Researcher: The target is the HscB C-terminal oligomerisation domain-containing co-chaperone from Rhizopus.

Target sequence: MSQNKTCWQCQATNKPTALFCENKVCNVIQPIPPELNFFHLFEAGNGDTKQEPTFDIDLKALRRRFLLLQQKAHPDSYSNSHKREHEYAQLQSSVINKAYNTLKNPLTRAKYILQQQGQKIEEHDSLENPELLMEVMELREELEEASSKEELEAIKQKNDEKYKETVQKLKDAFDKKDYMHAKELTIELQYWSSIQKAIHDK

Starting minibinder: SNMTVPELVEDAKMVRQLIKFAQTDIAKARAEGDEEALAQYQSNHDEFLEVLEERVDELEELGAGTELVGELKAFIAEVKQ

Here is the predicted structure of the unmutated complex.
């Protein structure tokens, strides 16, 4: 368990997770903890501490919390500040961005939760269902041959349906704490996400 | 969406601020050659710009916030050039 920490400026005792000194007279930016839980950071998790991972999160609330944190920590707010404060702001803002991008996207959110549950997806992990692999390959071939906006939109619609279906199954799997099944679904979502990116890049 | 005019105004201003932060982050990532961070910040920027355009369209449809809509359209035009 992390011990309480001391504010570098006023010496007040702070929670180890505090981003700003809890002494309201001070309120100075603190160094970010190296093992910060992203769900806790955005108050998006379950339980009293908001650290328990959950897949089904409110994205509008996440974006609002992201803005509020950036208003306090973005380096633009510290351009005239002491070097230490500016350096802490740069580090906090970097972690806040990484955390936001991790949680806002269903694929990276699922990977983050799985890693915390000991079910990390390894680079050698691949889709094992032959029928699903065939569907992926067929959609990739359609995309490679597409030349009109109408063709691209049709391919996008097919891929979006698979993406949404897989995300819904992930919600169910995480609700049941079926992490092995959630891992399989996350691997599948990697393929639909890859096609989604390929459509966007074309 | 079923957002009220005050909610649309608040959200538009918040998203405009997020776009400004992303622009600074993009400029820094590009100067440092950090391609992974650049892609991440660009994705955020594009997401927030779509939201802002949607808020502007909604405000125009309601005939509300005419001065702000003008400012936001100018901002969007500047960002896109």
């Amino acid at each position: 368990m992390s011990q309480n920490k001391t504010c570098w400026q006023c010496q007040a005792t702070n929670k180890p997770t505090a981003l700003f000194c809890e002494n309201k007279v001070c309120n100075v930016i603190q160094p970010i903890p190296p093992e910060l839980n992203f769900f806790h950071l955005f108050e998006a998790g379950n339980g009293d501490t908001k650290q328990e991972p959950t897949f089904d999160i409110d994205l509008k609330a996440l974006r609002r919390r992201f803005l509020l944190l950036q208003q306090k920590a973005h380096p633009d707010s510290y351009s005239n500040s002491h070097k230490r404060e500016h350096e802490y702001a740069q580090l906090q803002s970097s972690v806040i961005n990484k955390a936001y991008n991790t949680l806002k996207n269903p694929l990276t959110r699922a990977k983050y939760i799985l890693q915390q549950q000991g079910q990390k997806i390894e680079e050698h992990d691949s889709l094992e269902n032959p029928e699903l692999l065939m569907e992926v390959m067929e959609l990739r071939e359609e995309l490679e041959e597409a030349s009109s906006k109408e063709e691209l939109e049709a391919i996008k619609q097919k891929n979006d349906e698979k993406y949404k279906e897989t995300v819904q199954k992930l919600k169910d799997a995480f609700d049941k704490k079926d992490y092995m099944h959630a891992k399989e679904l996350t691997i599948e979502l990697q393929y639909w996400s890859s096609i989604q990116k390929a459509i966007h890049d074309k | 969406s079923n957002m009220t005019v005050p909610e649309l105004v608040e959200d538009a201003k918040m998203v405009r601020q997020l776009i400004k932060f992303a622009q600074t982050d993009i400029a820094k990532a590009r100067a440092e050659g950090d391609e992974e961070a650049l892609a991440q910040y660009q994705s955020n920027h594009d997401e927030f710009l779509e939201v802002l355009e949607e808020r502007v369209d909604e405000l125009e449809e309601l005939g509300a916030g005419t001065e702000l809509v003008g400012e936001l359209k100018a901002f969007i035009a500047e960002v896109k050039q």

Modeller: All structures and binding outcomes here are computer predictions, not measurements.

Researcher: In the binder, Gln17 on helix 1 has no steady partner, while Glu47 on helix 2 hydrogen-bonds to target Tyr100 and forms a salt bridge with Lys104. Should I worry that Gln17Arg/Glu47Gln might wreck binding?

Modeller: Yes, binding is predicted to worsen sharply. Gln47 keeps the hydrogen bond and rests against target Arg63 and Tyr100, but a neutral amide cannot form the salt bridge, a likely cost. Arg17 only grazes target Gln71.

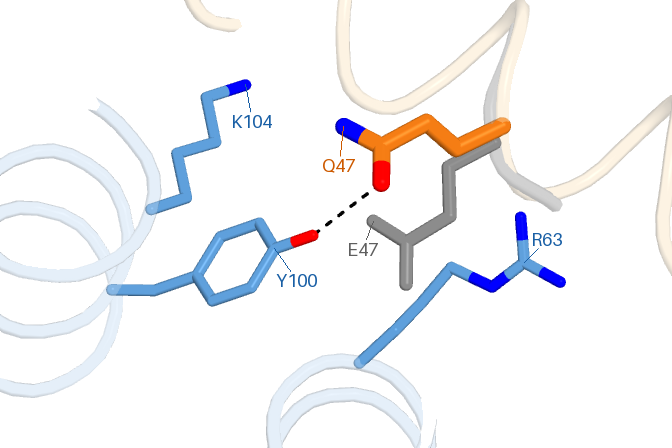
Glu47Gln near target Arg63, Tyr100 and Lys104 (blue), with the old side chain (gray) overlaid on the new (orange). These views use one predicted model apiece and draw its polar contacts as dashes; the description keeps to bonds found in a majority of the models.

Researcher: Binder Phe21 lies against target Gln70, Gln71 and His74, Asp25 hydrogen-bonds to that histidine, and Tyr41 touches target Asn97. Does Phe21Gln/Asp25Leu/Tyr41Trp reduce the binder's hold?

Modeller: Yes, the predicted hold is greatly reduced. Trp41 adds target Phe66 and Gln70, but Gln21 touches only Gln70, and Leu25 cannot hydrogen-bond to target His74. Binder Thr24 also loses target Asp76. These losses on helix 1 probably outweigh the added packing.

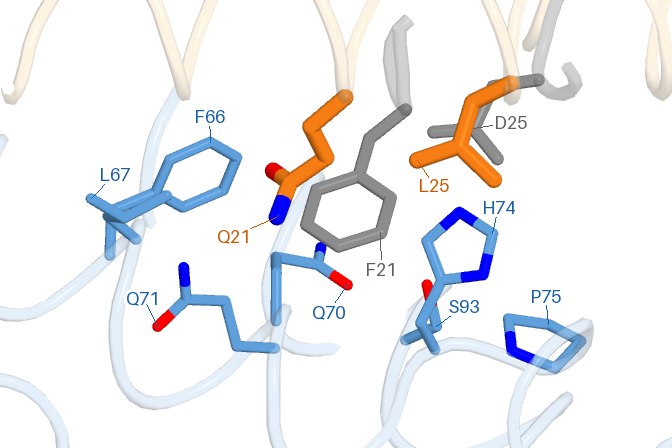
Phe21Gln/Asp25Leu beside target Gln70, Gln71 and His74.

Researcher: Binder Lys28 just brushes target Gln90. Can Gln17Arg/Lys28Val/Glu47Arg, which also changes the unpartnered Gln17 and salt-bridged Glu47, out-bind the incumbent?

Modeller: No, it is predicted to fall far short. No reliable pose emerges, so the reason is an inference: Arg47 would put a positive charge beside target Lys104, turning attraction into repulsion.

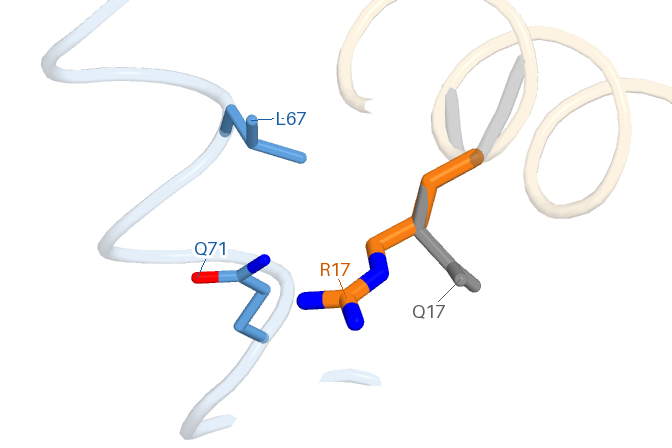
Gln17Arg, overlaid on the earlier pose near target Leu67 and Gln71.

Researcher: On binder helix 2, Phe48 nestles against target Arg63, Phe66 and Tyr100. Does Lys28Gly/Phe48Leu, which also removes that marginal lysine, favour binding or disfavour it?

Modeller: It disfavours binding in the prediction. Leu48 touches target Leu67 instead, and Gly28 has no lasting contact. Losing the ring's packing may matter, or glycine may loosen helix 1; the two effects are not separated.

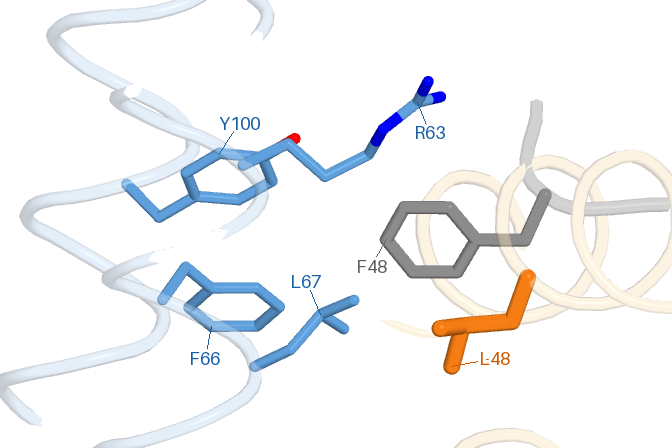
Phe48Leu among target Arg63, Phe66, Leu67 and Tyr100.

Researcher: Binder Asp11 forms a salt bridge with target Arg63, and binder Gln40 leans on target Asn101. What happens to binding with Asp11Leu/Gln40Phe?

Modeller: Predicted binding decreases steeply, with no dependable pose. Both substitutions offer hydrophobic groups to polar partners, and one removes a charge pair, so either could be responsible.

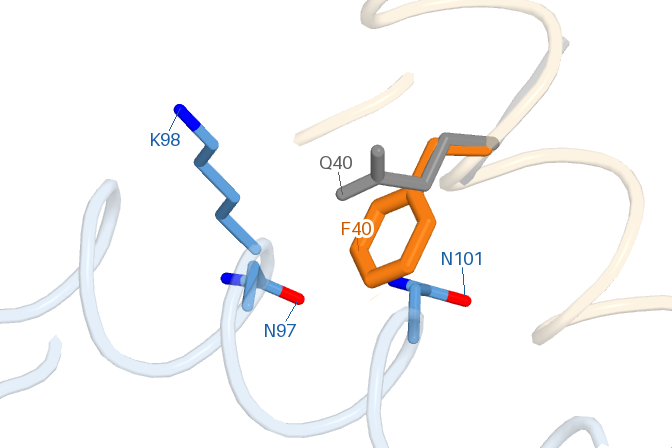
Gln40Phe, overlaid on the earlier pose near target Asn97, Lys98 and Asn101.

Researcher: Binder Val15 and Ser43 scarcely reach target Arg63 and Lys104, respectively. Should I worry about Val15Asn/Ser43Asp/Phe48Met, which also takes the ring away from target Phe66 and Tyr100?

Modeller: No, it is expected to enhance binding, and this design replaces the start as the incumbent. Asn15 hydrogen-bonds to target Arg63, and Asp43 forms a salt bridge with target Lys104. Met48 touches target Leu67, as Leu48 does, so the new polar pairs seem the likelier explanation, though none is tested alone.

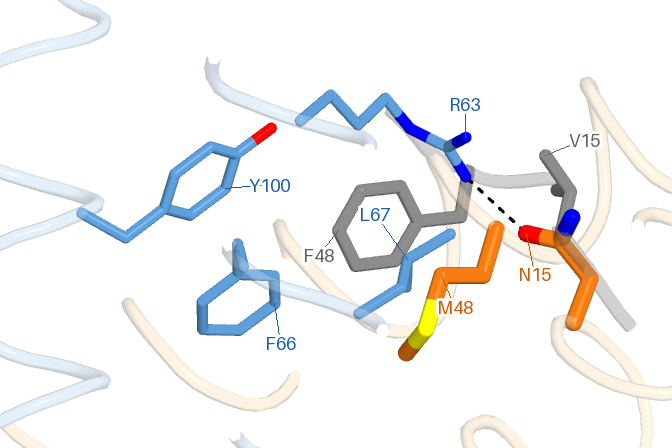
Phe48Met/Val15Asn with target Arg63, Phe66, Leu67 and Tyr100.

Researcher: In this incumbent, Met14 covers target Leu67 and Leu68, Lys20 skims target Asp76, and Phe21 rests on target His74 and Asp76. Does Met14Asp/Lys20His/Phe21Asn loosen the hold?

Modeller: Yes, the modelled hold is far weaker, and the binder cannot be placed with confidence. A charged aspartate suits two leucines poorly, and asparagine lacks phenylalanine's broad face, so lost packing is a plausible cause.

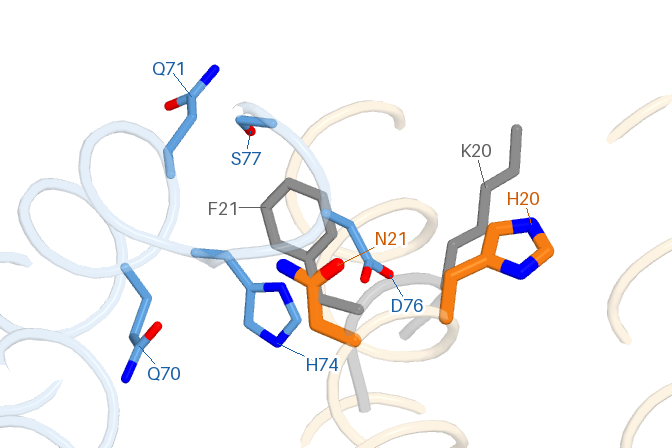
Phe21Asn/Lys20His near target His74, Asp76 and Ser77.

Researcher: Binder Asp11 now pairs with target Arg64, while binder Asp43 and Glu47 share target Lys104. Can Asp11Asn/Asp43Thr/Glu47Arg out-bind the incumbent?

Modeller: No, its computed binding falls far short, and its pose is uncertain. Removing these acids and adding an arginine probably spoils the match to a positively charged surface.

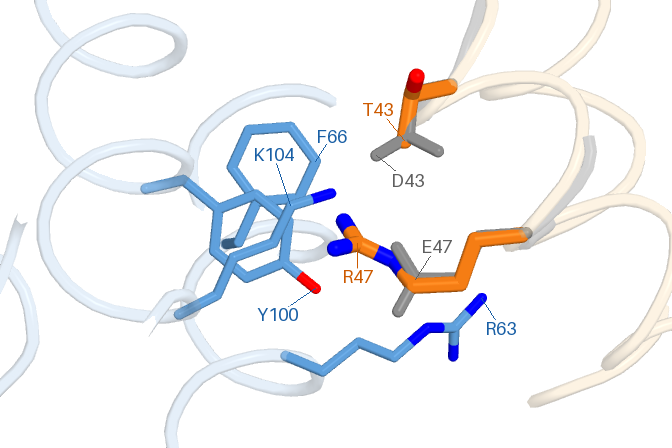
Glu47Arg/Asp43Thr, overlaid on the earlier pose near target Arg63, Tyr100 and Lys104.

Researcher: Binder Tyr41 touches target Asn97, and binder Val51 touches target Arg63. Does Asp11Asn/Tyr41Leu/Val51Ala, again neutralising a partner of target Arg64, favour or disfavour binding?

Modeller: It strongly disfavours predicted binding. There is no trustworthy pose to inspect, but smaller side chains on helix 2 may leave gaps that compound the lost charge.

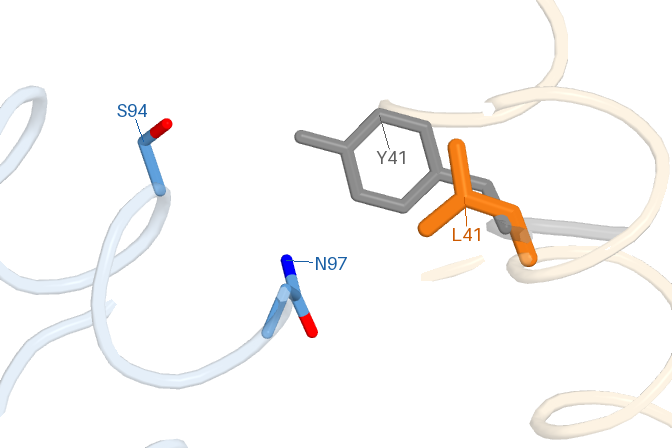
Tyr41Leu beside target Ser94 and Asn97.

Researcher: Binder Gln17 now hydrogen-bonds to target Gln71, a helical turn from Phe21, which meets target His74 and Asp76. What happens with Gln17Arg/Phe21Tyr?

Modeller: Predicted binding decreases. Arg17 keeps the hydrogen bond and adds packing against target Gln71, while Tyr21 keeps the ring's contacts and hydrogen-bonds to target Ser77. The contacts do not explain the decline.

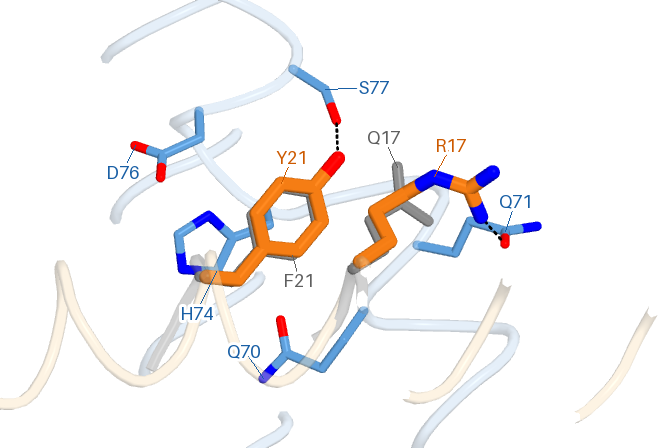
Phe21Tyr/Gln17Arg with target Gln71, His74, Asp76 and Ser77.

Researcher: Binder Leu18 sits against target Leu67, Gln70 and Gln71. On helix 2, Asn44 hydrogen-bonds to target Asn97 and Lys104, and Glu47 holds target Tyr100 and Lys104. Should I worry about Leu18Lys/Asn44Arg/Glu47Asp?

Modeller: Yes, binding is predicted to be much worse, with no convincing pose. Lys18 may bury a charge, Arg44 may repel target Lys104, and the shorter Asp47 may not reach its partners.

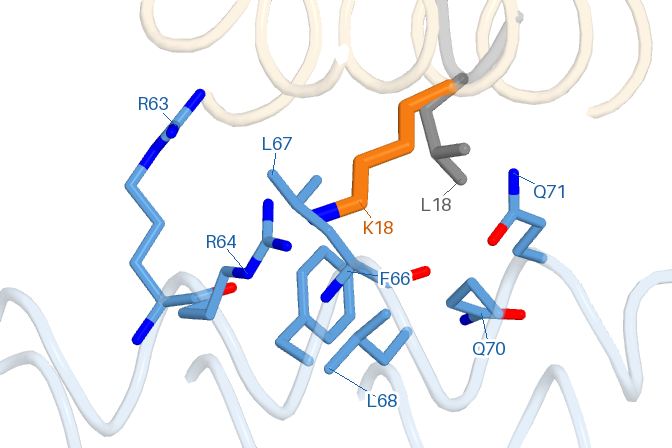
Leu18Lys, overlaid on the earlier pose near target Phe66, Leu67, Gln70 and Gln71.

Researcher: Asp43Glu/Glu47Asn changes both binder acids paired with target Lys104. Does it reduce the hold?

Modeller: Yes, the predicted hold drops greatly. The pose shifts: both new residues hydrogen-bond to target Asn101, and Asn47 also contacts target Tyr100 and Lys104, but neither forms a salt bridge. Binder Glu10 and Asp11 lose their bridges to target Arg64 too. Keeping an acid nearby seems insufficient without the geometry to pair it.

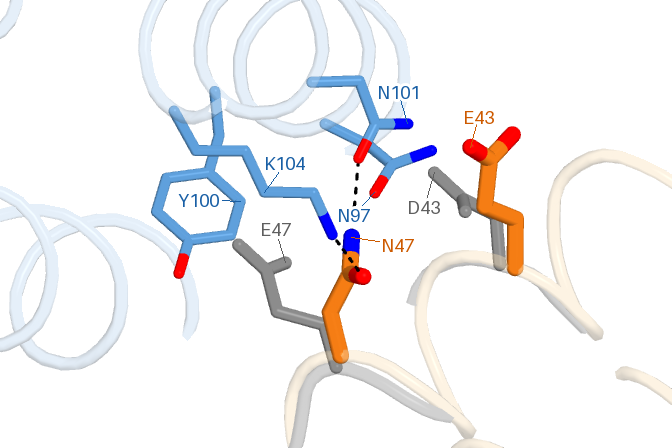
Glu47Asn/Asp43Glu near target Tyr100, Asn101 and Lys104, with the old binder overlaid on the new pose.

Researcher: Binder Phe21 and Asp25 both meet target His74, and binder Asp43 pairs with target Lys104. Can Phe21Arg/Asp25Glu/Asp43Lys out-bind the incumbent?

Modeller: No, it falls far short in the prediction, leaving the pose unresolved. Lys43 would face a like charge, and the longer side chains at 21 and 25 may upset the fit around the histidine.

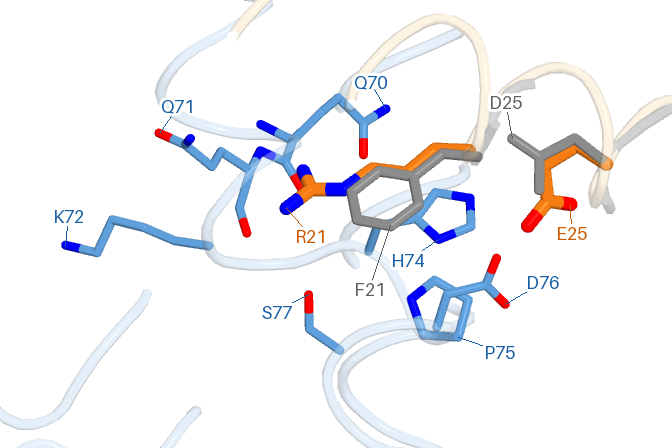
Phe21Arg/Asp25Glu, overlaid on the earlier pose near target His74, Pro75 and Asp76.

Researcher: On binder helix 2, Tyr41, Asp43 and Met48 meet target Asn97, Lys104 and Leu67, respectively. Does Tyr41Trp/Asp43Leu/Met48Tyr favour binding or disfavour it?

Modeller: It heavily disfavours modelled binding. Trp41 gains no partner, Leu43 has no steady contact, and Tyr48 moves to target Arg63. The salt bridges to target Arg64 also vanish. Lost charge pairing is a likely cause, perhaps aggravated by the bulkier rings.

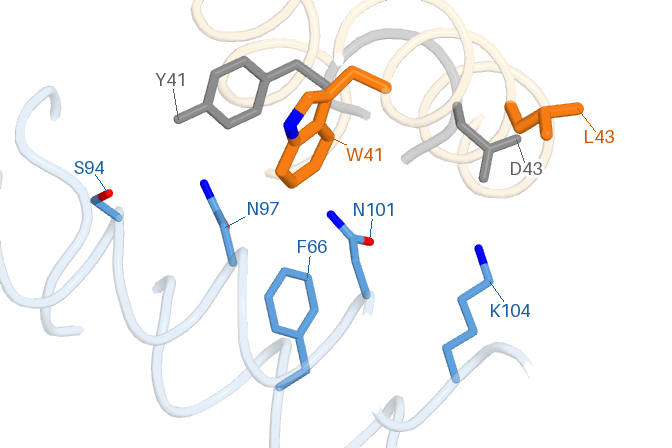
Tyr41Trp/Asp43Leu near target Asn97, Asn101 and Lys104.

Researcher: Binder Glu10 pairs with target Arg64, and binder Met14 spans target Leu67 and Leu68. What happens to binding with Glu10Tyr/Met14Val?

Modeller: It is expected to decrease sharply. Tyr10 hardly reaches target Gln71, and Val14 keeps target Leu67 but trades Leu68 for Gln71. Target Arg64 loses binder Asp11 as well as Glu10, so both charge and reach probably contribute.

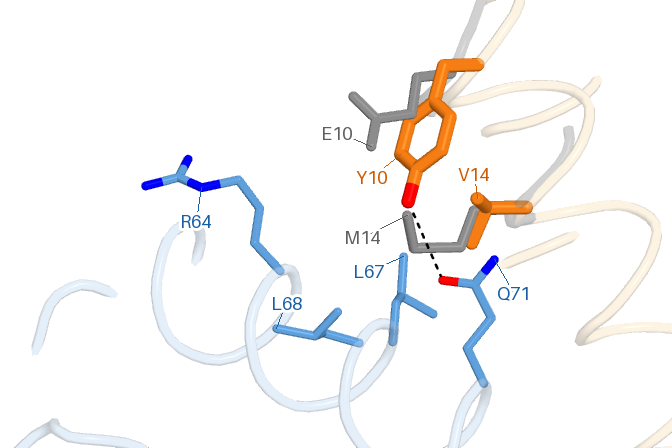
Met14Val/Glu10Tyr with target Arg64, Leu67, Leu68 and Gln71.

Researcher: Binder Leu18 contacts target Leu67, Gln70 and Gln71, whereas Leu62 on binder helix 2 has no steady target partner. Should I worry that Leu18Tyr/Leu62Ala might wreck binding?

Modeller: No, it is predicted to enhance binding greatly, making this the incumbent. Tyr18 packs against target Phe66, Leu67 and Gln70. Binder Asp11 switches from target Arg64 to Arg63, which binder Met48 now touches too. Binder Asn44 gains a hydrogen bond to target Asn101, while Gln17 loses its bond to target Gln71. An aromatic ring reaching the target's phenylalanine is the likeliest reason, although Leu62Ala could contribute indirectly.

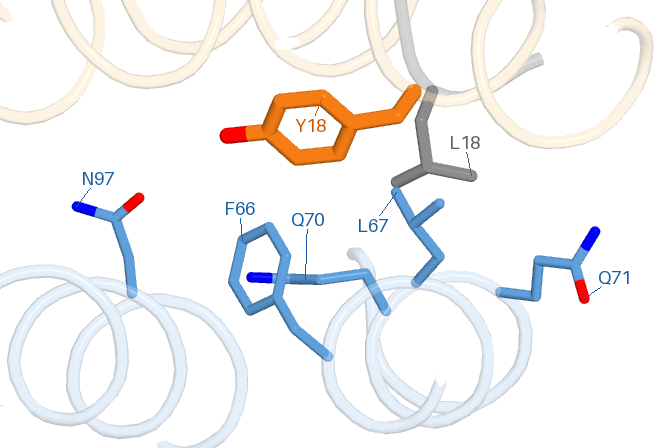
Leu18Tyr among target Phe66, Leu67, Gln70, Gln71 and Asn97.

Researcher: Which design is best overall?

Modeller: The one carrying Val15Asn/Leu18Tyr/Ser43Asp/Phe48Met/Leu62Ala. Its interface is confidently modelled, and it is predicted to bind far better than the start.

Final sequence: SNMTVPELVEDAKMNRQYIKFAQTDIAKARAEGDEEALAQYQDNHDEMLEVLEERVDELEEAGAGTELVGELKAFIAEVKQ

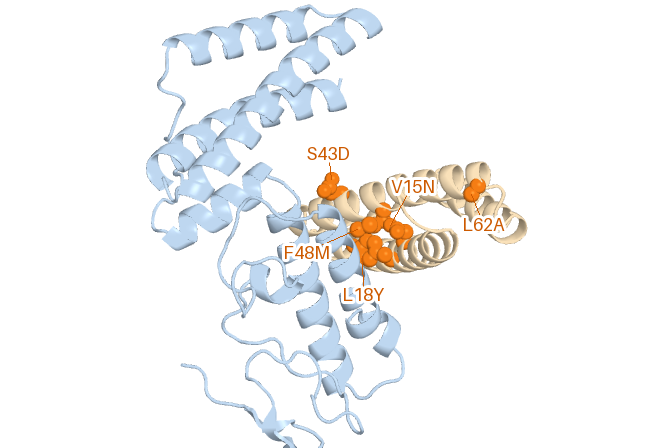
The final complex, with the target pale blue, the binder pale orange and side chains that differ from the start as orange spheres.

Researcher: What does this target want from a binder?

Modeller: The predictions favour a hydrophobic centre flanked by acids. In the centre, binder Met14, Tyr18 and Met48 cover target Phe66, Leu67, Leu68 and Tyr100, suggesting an aromatic ring at 18 and long, flexible nonpolar chains at 14 and 48. Binder Glu10 and Asp11 pair with target Arg64 and Arg63, while binder Asp43 and Glu47 share target Lys104.

Amides at binder 15 and 44 supply hydrogen bonds, the first to target Arg63 and the second to target Asn97, Asn101 and Lys104. Binder Phe21, Thr24 and Asp25 hold the region around target His74 and Asp76 with a ring and short polar groups.

Because the substitutions come in groups, each preference is an inference. Still, the predictions favour keeping glutamate at binder 47 and phenylalanine at 21, and they argue against neutralising or reversing the interface acids, or putting charges into the hydrophobic centre.